The binder covers a largely nonpolar helical stretch of the target, together with a neighboring strand and loop that add an acidic side chain to the surface. The target is a DUF306 domain-containing protein from Haematobacter, possibly just one domain of it, and the binder is a 118-residue nanobody.

Target sequence: MKRPQMIRSRFPACAMLAAAVLTGSLSTSPLSAETLRGTVTYRERMALPPGAEVEVKLVDVSRADAPATVLGETTLQSDHAAPFPFALDYDAAAIVPNHSYALQARITAGGQLLFITTAHHPAFEHPAGQAEIVVERVATPAASPAGLWRLESLMGQPAEAGVQSVIEIAADGTLSGSGGCNMITGKARIEGERIDFGRVASTMMACPPIAMGQEMALFQALEAARRWQIDPTGQALILFDEAGGGLAAFRSTER

Starting nanobody: QVQLVESGGGLVQAGGSLRLSCAASGSISSFSAIGWYRQAPGKERELVAAIFTRYGVTYYADSVKGRFTISRDNAKNTVYLQMNSLKPEDTAVYYCAAERRSDNYEYWGQGTQVTVSS

This is the structural model for those sequences.
């Protein structure tokens, strides 16, 4: 297996300080430059995760059969709940009479799209500073418990720091992995939000007591599991018993 | 240094019962595992029953499930093995053993003989 190509591409160019000169030419902005102000909002009562970016674009949408032309854009970072004030600069001389212009927004975090505009938001039909862009939460594809999952908590306790328990659930429900010492296999029956692992088979190696205790508790949690959920970011899998009690939580180990 | 002292072994007829005790010189809740091993003549030592304290789970070897019960009394720092329906194949020296979270597996009692006559 090759080591990943480092590298070299991470921080190319402190030596290219000549690029810093590019920002100095903003003093030549056209006299027709204008600023469009408003807010981006969503209806959910939630704060954005740390590092979230709110991107707003002013686009010409006059041609249905062509990509929209972007006349201006701005990006802001936020970790609080909506609404998010924005200011977007554009060249007023680029506005063509009888063209149709819209504001579009999207919110991302960690490379994942969280919210996007789904309705038309006319750009120039609001009083100054009163444009309101409503974004809708991106519908999560039908979630599946399939994936590669590292145990983080078990029976209300953090997993042992020195014991790695990892399970893989295939799309067809085939279960494999490690309980922390022994290899495991099995088959989950998955029906909507319900899951049933039945009995989990394992190898029978002698284990240090810390690993043995964790893998036995994991086997009991898998056998007791009846429901599953994945968090909104897709990174945590949680298993519950029939009464709704939390049994185990896992983190995705995608590379 | 933690010390483990077993008691309760002896001779018993098949079908009988014995209760083993393991008294610890320190708090048993500080161990990640505590329990019982046994070793019959000519055989390897095997884990019989254990309490794993972090998750509150217990282990029983298949040969003793339904007949033996491990329990603890934290106030007395004592772990018990109730052995019911004893069979001649349960004849062995029984050892109490424990492990702390950061330690190797190093605390053992001296053992107590259990002999089950046919």
């Amino acid at each position: 297996m090759k080591r990943p190509q480092m590298i070299r591409s991470r921080f190319p160019a402190c030596a290219m300080l000549a690029a810093a000169v590019l920002t100095g030419s903003l003093s030549t902005s056209p006299l027709s430059a204008e600023t469009l102000r408003g807010t981006v909002t969503y209806r959910e009562r939630m704060a954005l995760p740390p590092g979230a970016e709110v991107e707003v674009k002013l686009v010409d949408v006059s041609r249905a059969d062509a990509p929209a032309t972007v006349l201006g854009e701005t990006t802001l970072q936020s970790d609080h709940a909506a609404p998010f004030p924005f200011a977007l600069d554009y060249d007023a001389a680029a506005i063509v009479p009888n063209h149709s212009y819209a504001l579009q927004a999207r919110i991302t975090a960690g490379g994942q799209l969280l919210f996007i505009t789904t309705a038309h938001h006319p750009a120039f039909e609001h009083p100054a500073g009163q444009a309101e862009i409503v974004v809708e939460r991106v519908a999560t594809p039908a979630a599946s418990p399939a994936g590669l999952w590292r145990l983080e908590s078990l029976m209300g306790q953090p997993a042992e720091a020195g014991v790695q328990s990892v399970i893989e659930i295939a799309a067809d429900g085939t279960l494999s992995g490690s309980g922390g010492c022994n290899m495991i296999t099995g088959k989950a029956r998955i029906e909507g939000e319900r899951i049933d692992f039945g009995r989990v088979a394992s190898t029978m190696m002698a284990c240090p007591p810390i690993a043995m205790g964790q893998e036995m508790a994991l086997f009991q949690a898998l056998e007791a599991a009846r429901r599953w959920q994945i968090d909104p970011t897709g990174q945590a899998l949680i298993l519950f018993d029939e009464a709704g009690g939390g049994l185990a939580a896992f983190r995705s180990t995608e590379r | 240094q933690v010390q483990l002292v077993e008691s309760g072994g002896g001779l018993v007829q098949a079908g009988g019962s014995l209760r083993l005790s393991c008294a610890a010189s320190g708090s048993i809740s500080s161990f990640s595992a505590i329990g019982w091993y046994r070793q019959a003549p000519g055989k390897e030592r095997e884990l019989v029953a254990a309490i794993f304290t972090r998750y509150g789970v217990t282990y029983y070897a298949d040969s003793v499930k339904g007949r033996f019960t491990i329990s603890r009394d934290n106030a007395k720092n004592t772990v018990y093995l109730q052995m019911n329906s004893l069979k001649p194949e349960d004849t062995a020296v029984y050892y109490c053993a424990a492990e702390r979270r950061s330690d190797n597996y190093e605390y053992w009692g001296q053992g107590t003989q259990v002999t089950v006559s046919s």

Nothing here is measured: the structures are computed, and each effect comes from comparing one modelled interface with another. Numbering runs sequentially along each chain and follows no antibody scheme. The starting nanobody is the first running best.

The first mutant is Phe52Leu, in the binder's CDR2 loop, where the phenylalanine lies against Pro209, Met212 and Gly213 of the target helix. The result is a large predicted loss. The mutant cannot be placed reliably on the target, so there are no new contacts to read. Leucine is still hydrophobic, which suggests that the broad, flat shape of the ring matters.

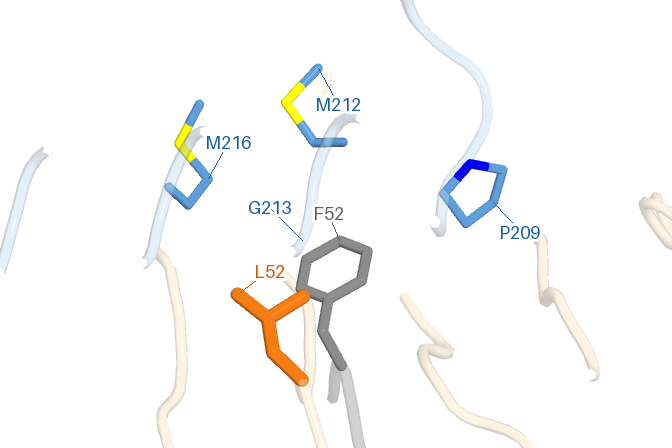
Phe52Leu beside target Pro209, Met212 and Gly213, with the old side chain in gray, the new one in orange and target residues in blue. Dashes in these pictures mark polar contacts in a single prediction; the description keeps to bonds found in a majority of the models.

Tyr55Ser changes a CDR2 residue that touches target Leu154, Gln157, Gly213, Gln214 and Ala217, and hydrogen bonds to Gln214 and the Glu160 backbone. It is predicted to diminish binding sharply. No dependable complex emerges, probably because serine cannot bridge the target's helix, strand and loop as tyrosine does.

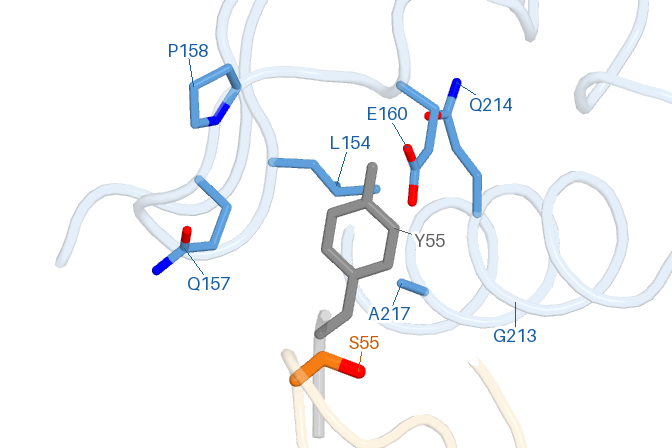
Tyr55Ser, laid onto the earlier pose, among target Leu154, Gln157, Glu160 and Gln214.

Val57Leu lengthens a CDR2 side chain that rests against target Ala217 and Gln220. This is computed to be strongly unfavorable, and the binder's position becomes uncertain. Leucine branches one carbon farther from the backbone than valine, a shape that may fit poorly against the helix.

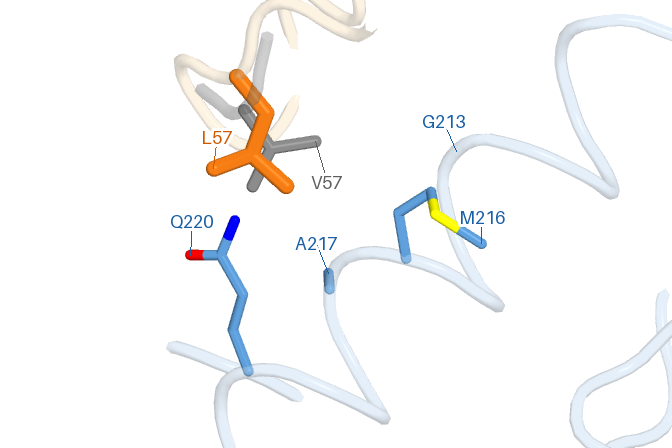
Val57Leu near target Met216, Ala217 and Gln220.

In Ser32Phe + Ala33Trp + Tyr55Arg, the original CDR1 residues only graze the target, Ser32 at Ile210 and Ala33 at Pro209, while Tyr55 bridges helix and loop. A large predicted loss follows, with no trustworthy placement. The bulky CDR1 rings might crowd the helix, or losing the tyrosine might be enough; the changes cannot be separated here.

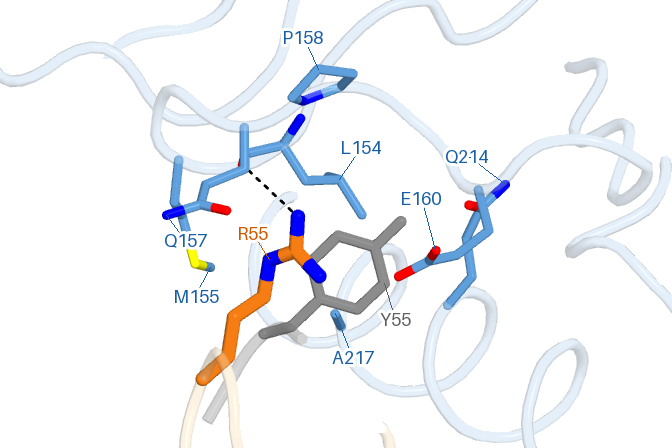
The Tyr55Arg change with target Leu154, Gln157, Glu160 and Gln214.

Phe52Ser + Tyr55Thr + Thr58Val replaces both rings that meet target Gly213, along with a threonine that brushes target Met216. The combination is computed to be highly unfavorable. Its contacts are unresolved, but small polar residues at 52 and 55 would plausibly leave much of the helix uncovered.

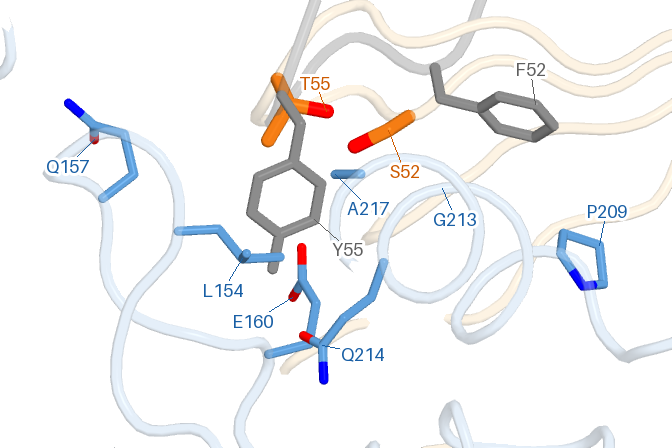
Tyr55Thr and Phe52Ser with target Leu154, Pro209, Gly213 and Gln214.

Tyr59Val changes a CDR2 ring that leans on target Met212 and Met216. The predicted loss is large, and the model settles on no clear arrangement. With the rest of CDR2 as it stands, valine may give up methionine contact that nothing else makes up for.

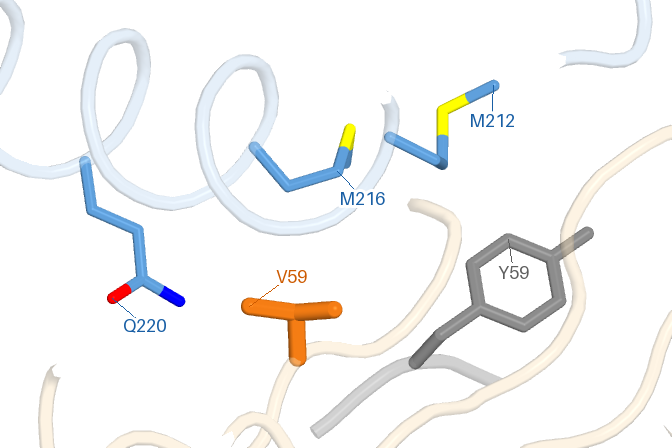
Tyr59Val beside target Met212, Met216 and Gln220.

Phe52Ile + Tyr55Met + Arg101Asn exchanges the rings over target Gly213 for nonaromatic hydrophobic groups and replaces a CDR3 arginine that forms a salt bridge with target Glu160. Together these are predicted to diminish binding greatly. No reliable geometry is available, and the missing rings, the missing charge or both could be responsible.

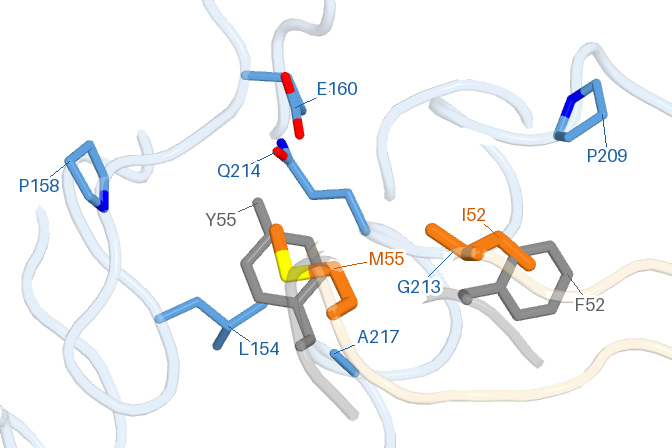
Tyr55Met and Phe52Ile with target Leu154, Glu160, Pro209 and Gly213.

Tyr55Gln + Thr58Asp + Tyr59His alters the bridging tyrosine, the threonine at the edge of target Met216, and the tyrosine over target Met212 and Met216. The mutant is computed to be very unfavorable and has no well-defined position on the target. Glutamine can still hydrogen bond, but this more polar set may cover the nonpolar helix face poorly.

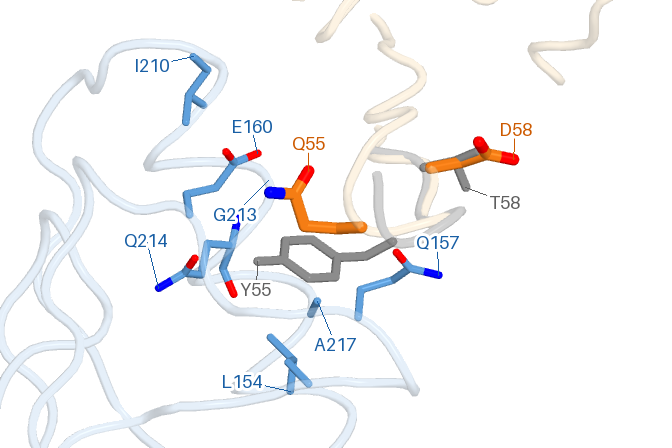
Tyr55Gln and Thr58Asp, laid onto the earlier pose, with target Gln157, Glu160, Gln214 and Ala217.

Phe52Tyr + Val57Ile + Tyr59Ala runs along the target helix, where Phe52 meets Pro209, Met212 and Gly213, Val57 meets Ala217 and Gln220, and Tyr59 meets Met212 and Met216. It gives a predicted gain and becomes the running best, with all three changes carried forward.

Tyr52 keeps target Met212 and Gly213, Ile57 holds Ala217 and reaches Met155, and Ala59 still touches Met216. Elsewhere, binder Ala33 gains contact with target Ile210, and framework residues Arg45 and Leu47 gain target Ala206 and Met216, respectively. Binder Tyr55 loses its hydrogen bond to the Glu160 backbone. Tyrosine preserves the ring at 52 and isoleucine preserves valine's early branch at 57. In that setting, a small residue at 59 may let the framework settle closer, though no single change can be credited.

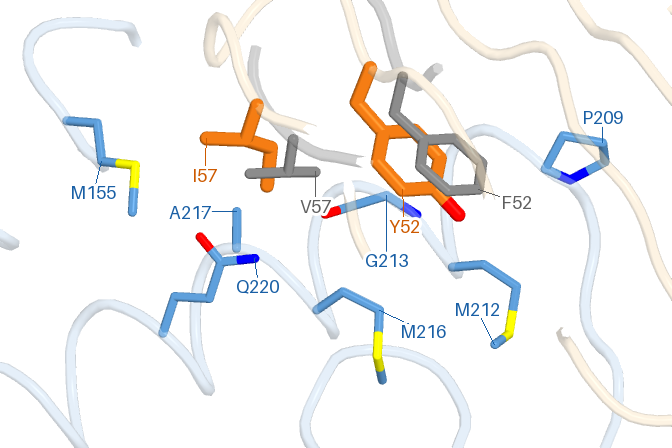
Phe52Tyr and Val57Ile with target Met155, Met212, Gly213 and Ala217.

On this new background, Tyr55Arg replaces a ring that still contacts target Leu154, Gln157, Gly213 and Ala217 and hydrogen bonds to Gln214. The change brings a large predicted loss and leaves the complex ill defined. Although the acidic target Glu160 is nearby, a flexible, positive side chain apparently cannot stand in for the ring.

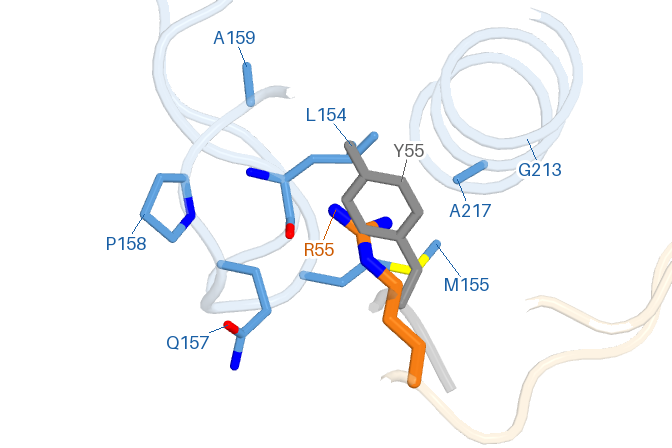
Tyr55Arg, laid onto the earlier pose, near target Leu154, Met155, Gln157 and Ala217.

Tyr55Asn puts a short amide in place of the same ring, between target Leu154 and the helix. It is predicted to diminish binding severely. No new contacts can be trusted, but the likely lesson is that hydrogen bonding ability alone does not replace the tyrosine's packing.

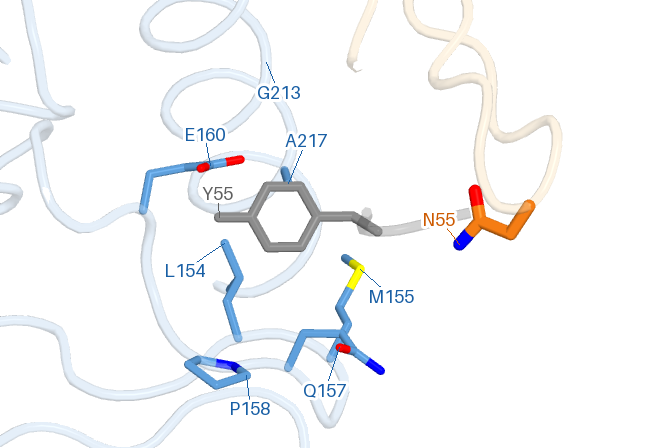
Tyr55Asn, laid onto the earlier pose, near target Leu154, Gln157, Gly213 and Ala217.

Tyr52Gln + Tyr55Ile + Glu99Leu changes both rings at target Gly213, plus a CDR3 glutamate that touches target Pro209 and Ile210 and hydrogen bonds to the Ile210 backbone. The set is computed to be strongly unfavorable, with no credible docking arrangement. Removing both rings is a likely cause, so the result says little about position 99.

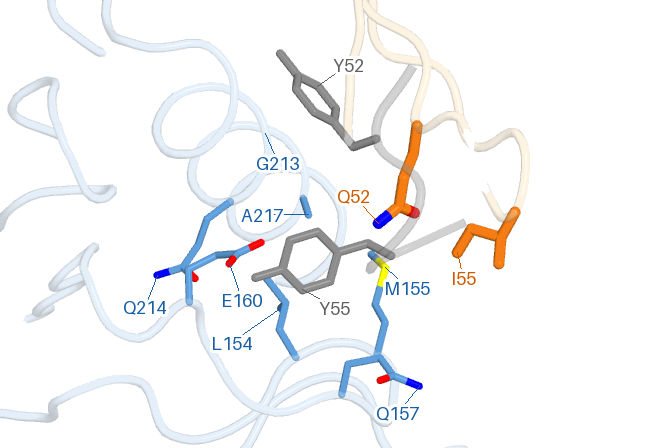
Tyr55Ile and Tyr52Gln, laid onto the earlier pose, with target Leu154, Gly213, Gln214 and Ala217.

Thr58Gly removes the side chain from a CDR2 residue whose backbone hydrogen bonds to target Gln220. The outcome is a predicted loss, plain but milder than the earlier ones. Gly58 only skims Gln220, and binder Tyr55 loses contact with target Gly213. Glycine's flexibility may loosen the backbone that presents both the hydrogen bond and the nearby ring.

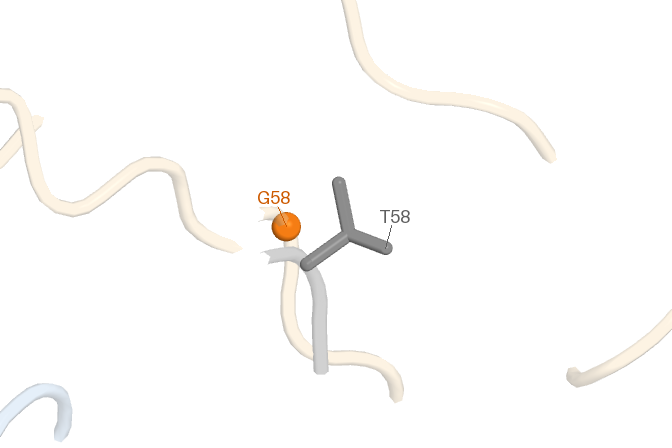
Thr58Gly, with no target residue close enough to be drawn.

Tyr52Gln, now alone, replaces the ring over target Met212 and Gly213. Binding is predicted to diminish steeply, and the binder's placement is unresolved. Glycine has no side chain, so the helix probably offers a flat patch here that a ring covers better than a flexible amide.

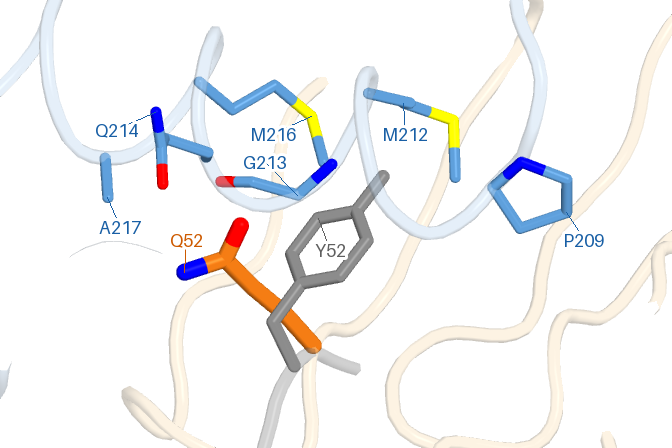
Tyr52Gln beside target Pro209, Met212, Gly213 and Met216.

Tyr52Thr puts a short, branched residue at the same contact with target Met212 and Gly213. This too is a large predicted loss, without a dependable structure. Threonine presumably lacks the reach and flat face that phenylalanine and tyrosine share.

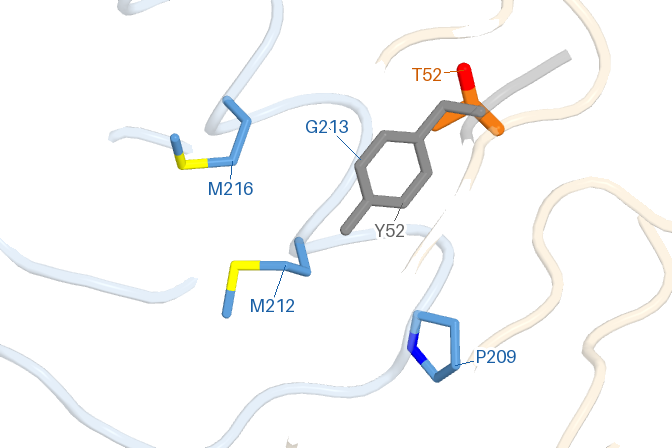
Tyr52Thr beside target Pro209, Met212, Gly213 and Met216.

Glu99Leu, by itself, replaces the CDR3 glutamate that lies against target Pro209 and Ile210 and bonds to the latter's backbone. It is predicted to boost binding and is carried into the running best. Leu99 keeps both packing contacts without the hydrogen bond. Binder Asn104 gains contact with Ile210 and framework Trp108 with Pro209, while binder Ala33 loses touch with both and Tyr55 loses its hydrogen bond to target Gln214.

Proline and isoleucine are nonpolar, so leucine probably suits them better than a partly buried charge. The same change was present in a mutant with a large predicted loss, showing how a useful change can be masked by its companions.

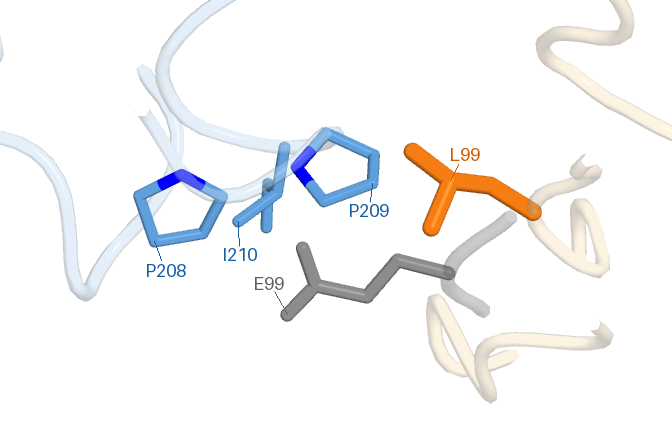
Glu99Leu against target Pro208, Pro209 and Ile210.

The overall best is Phe52Tyr + Val57Ile + Tyr59Ala + Glu99Leu, a large predicted gain over the start, with a confidently modelled interface.

Final nanobody: QVQLVESGGGLVQAGGSLRLSCAASGSISSFSAIGWYRQAPGKERELVAAIYTRYGITAYADSVKGRFTISRDNAKNTVYLQMNSLKPEDTAVYYCAALRRSDNYEYWGQGTQVTVSS

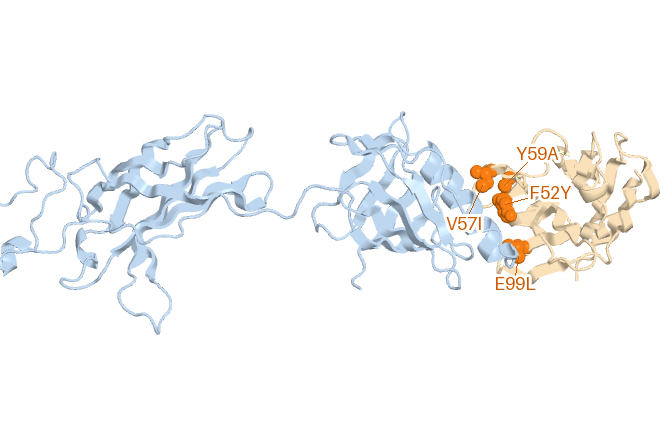
The whole final complex, with the target in pale blue, the binder in pale orange and the side chains that differ from the start as orange spheres.

The predictions favor a binder that covers the target helix with aromatic rings at 52 and 55. Position 52 takes phenylalanine or tyrosine over target Gly213, and Tyr55 links the helix to target Leu154, Met155 and Gln157. Its packing seems more important than its hydrogen bonds, which disappear as the design improves. Position 57 favors valine or isoleucine near target Ala217, and 99 favors leucine over glutamate against target Pro209 and Ile210. Thr58 keeps a backbone hydrogen bond to target Gln220, while alanine at 59 is supported only alongside Tyr52 and Ile57.

Around this core, the modelled framework contributes Leu47 against target Met212 and Met216, and Tyr37 and Trp108 against Pro209. Binder Arg54 and Asn104 give target Glu160 a salt bridge and a hydrogen bond. The predictions argue against nonaromatic replacements at 52 or 55, glycine at 58, and either leucine at 57 or valine at 59 as a lone change to the starting loop.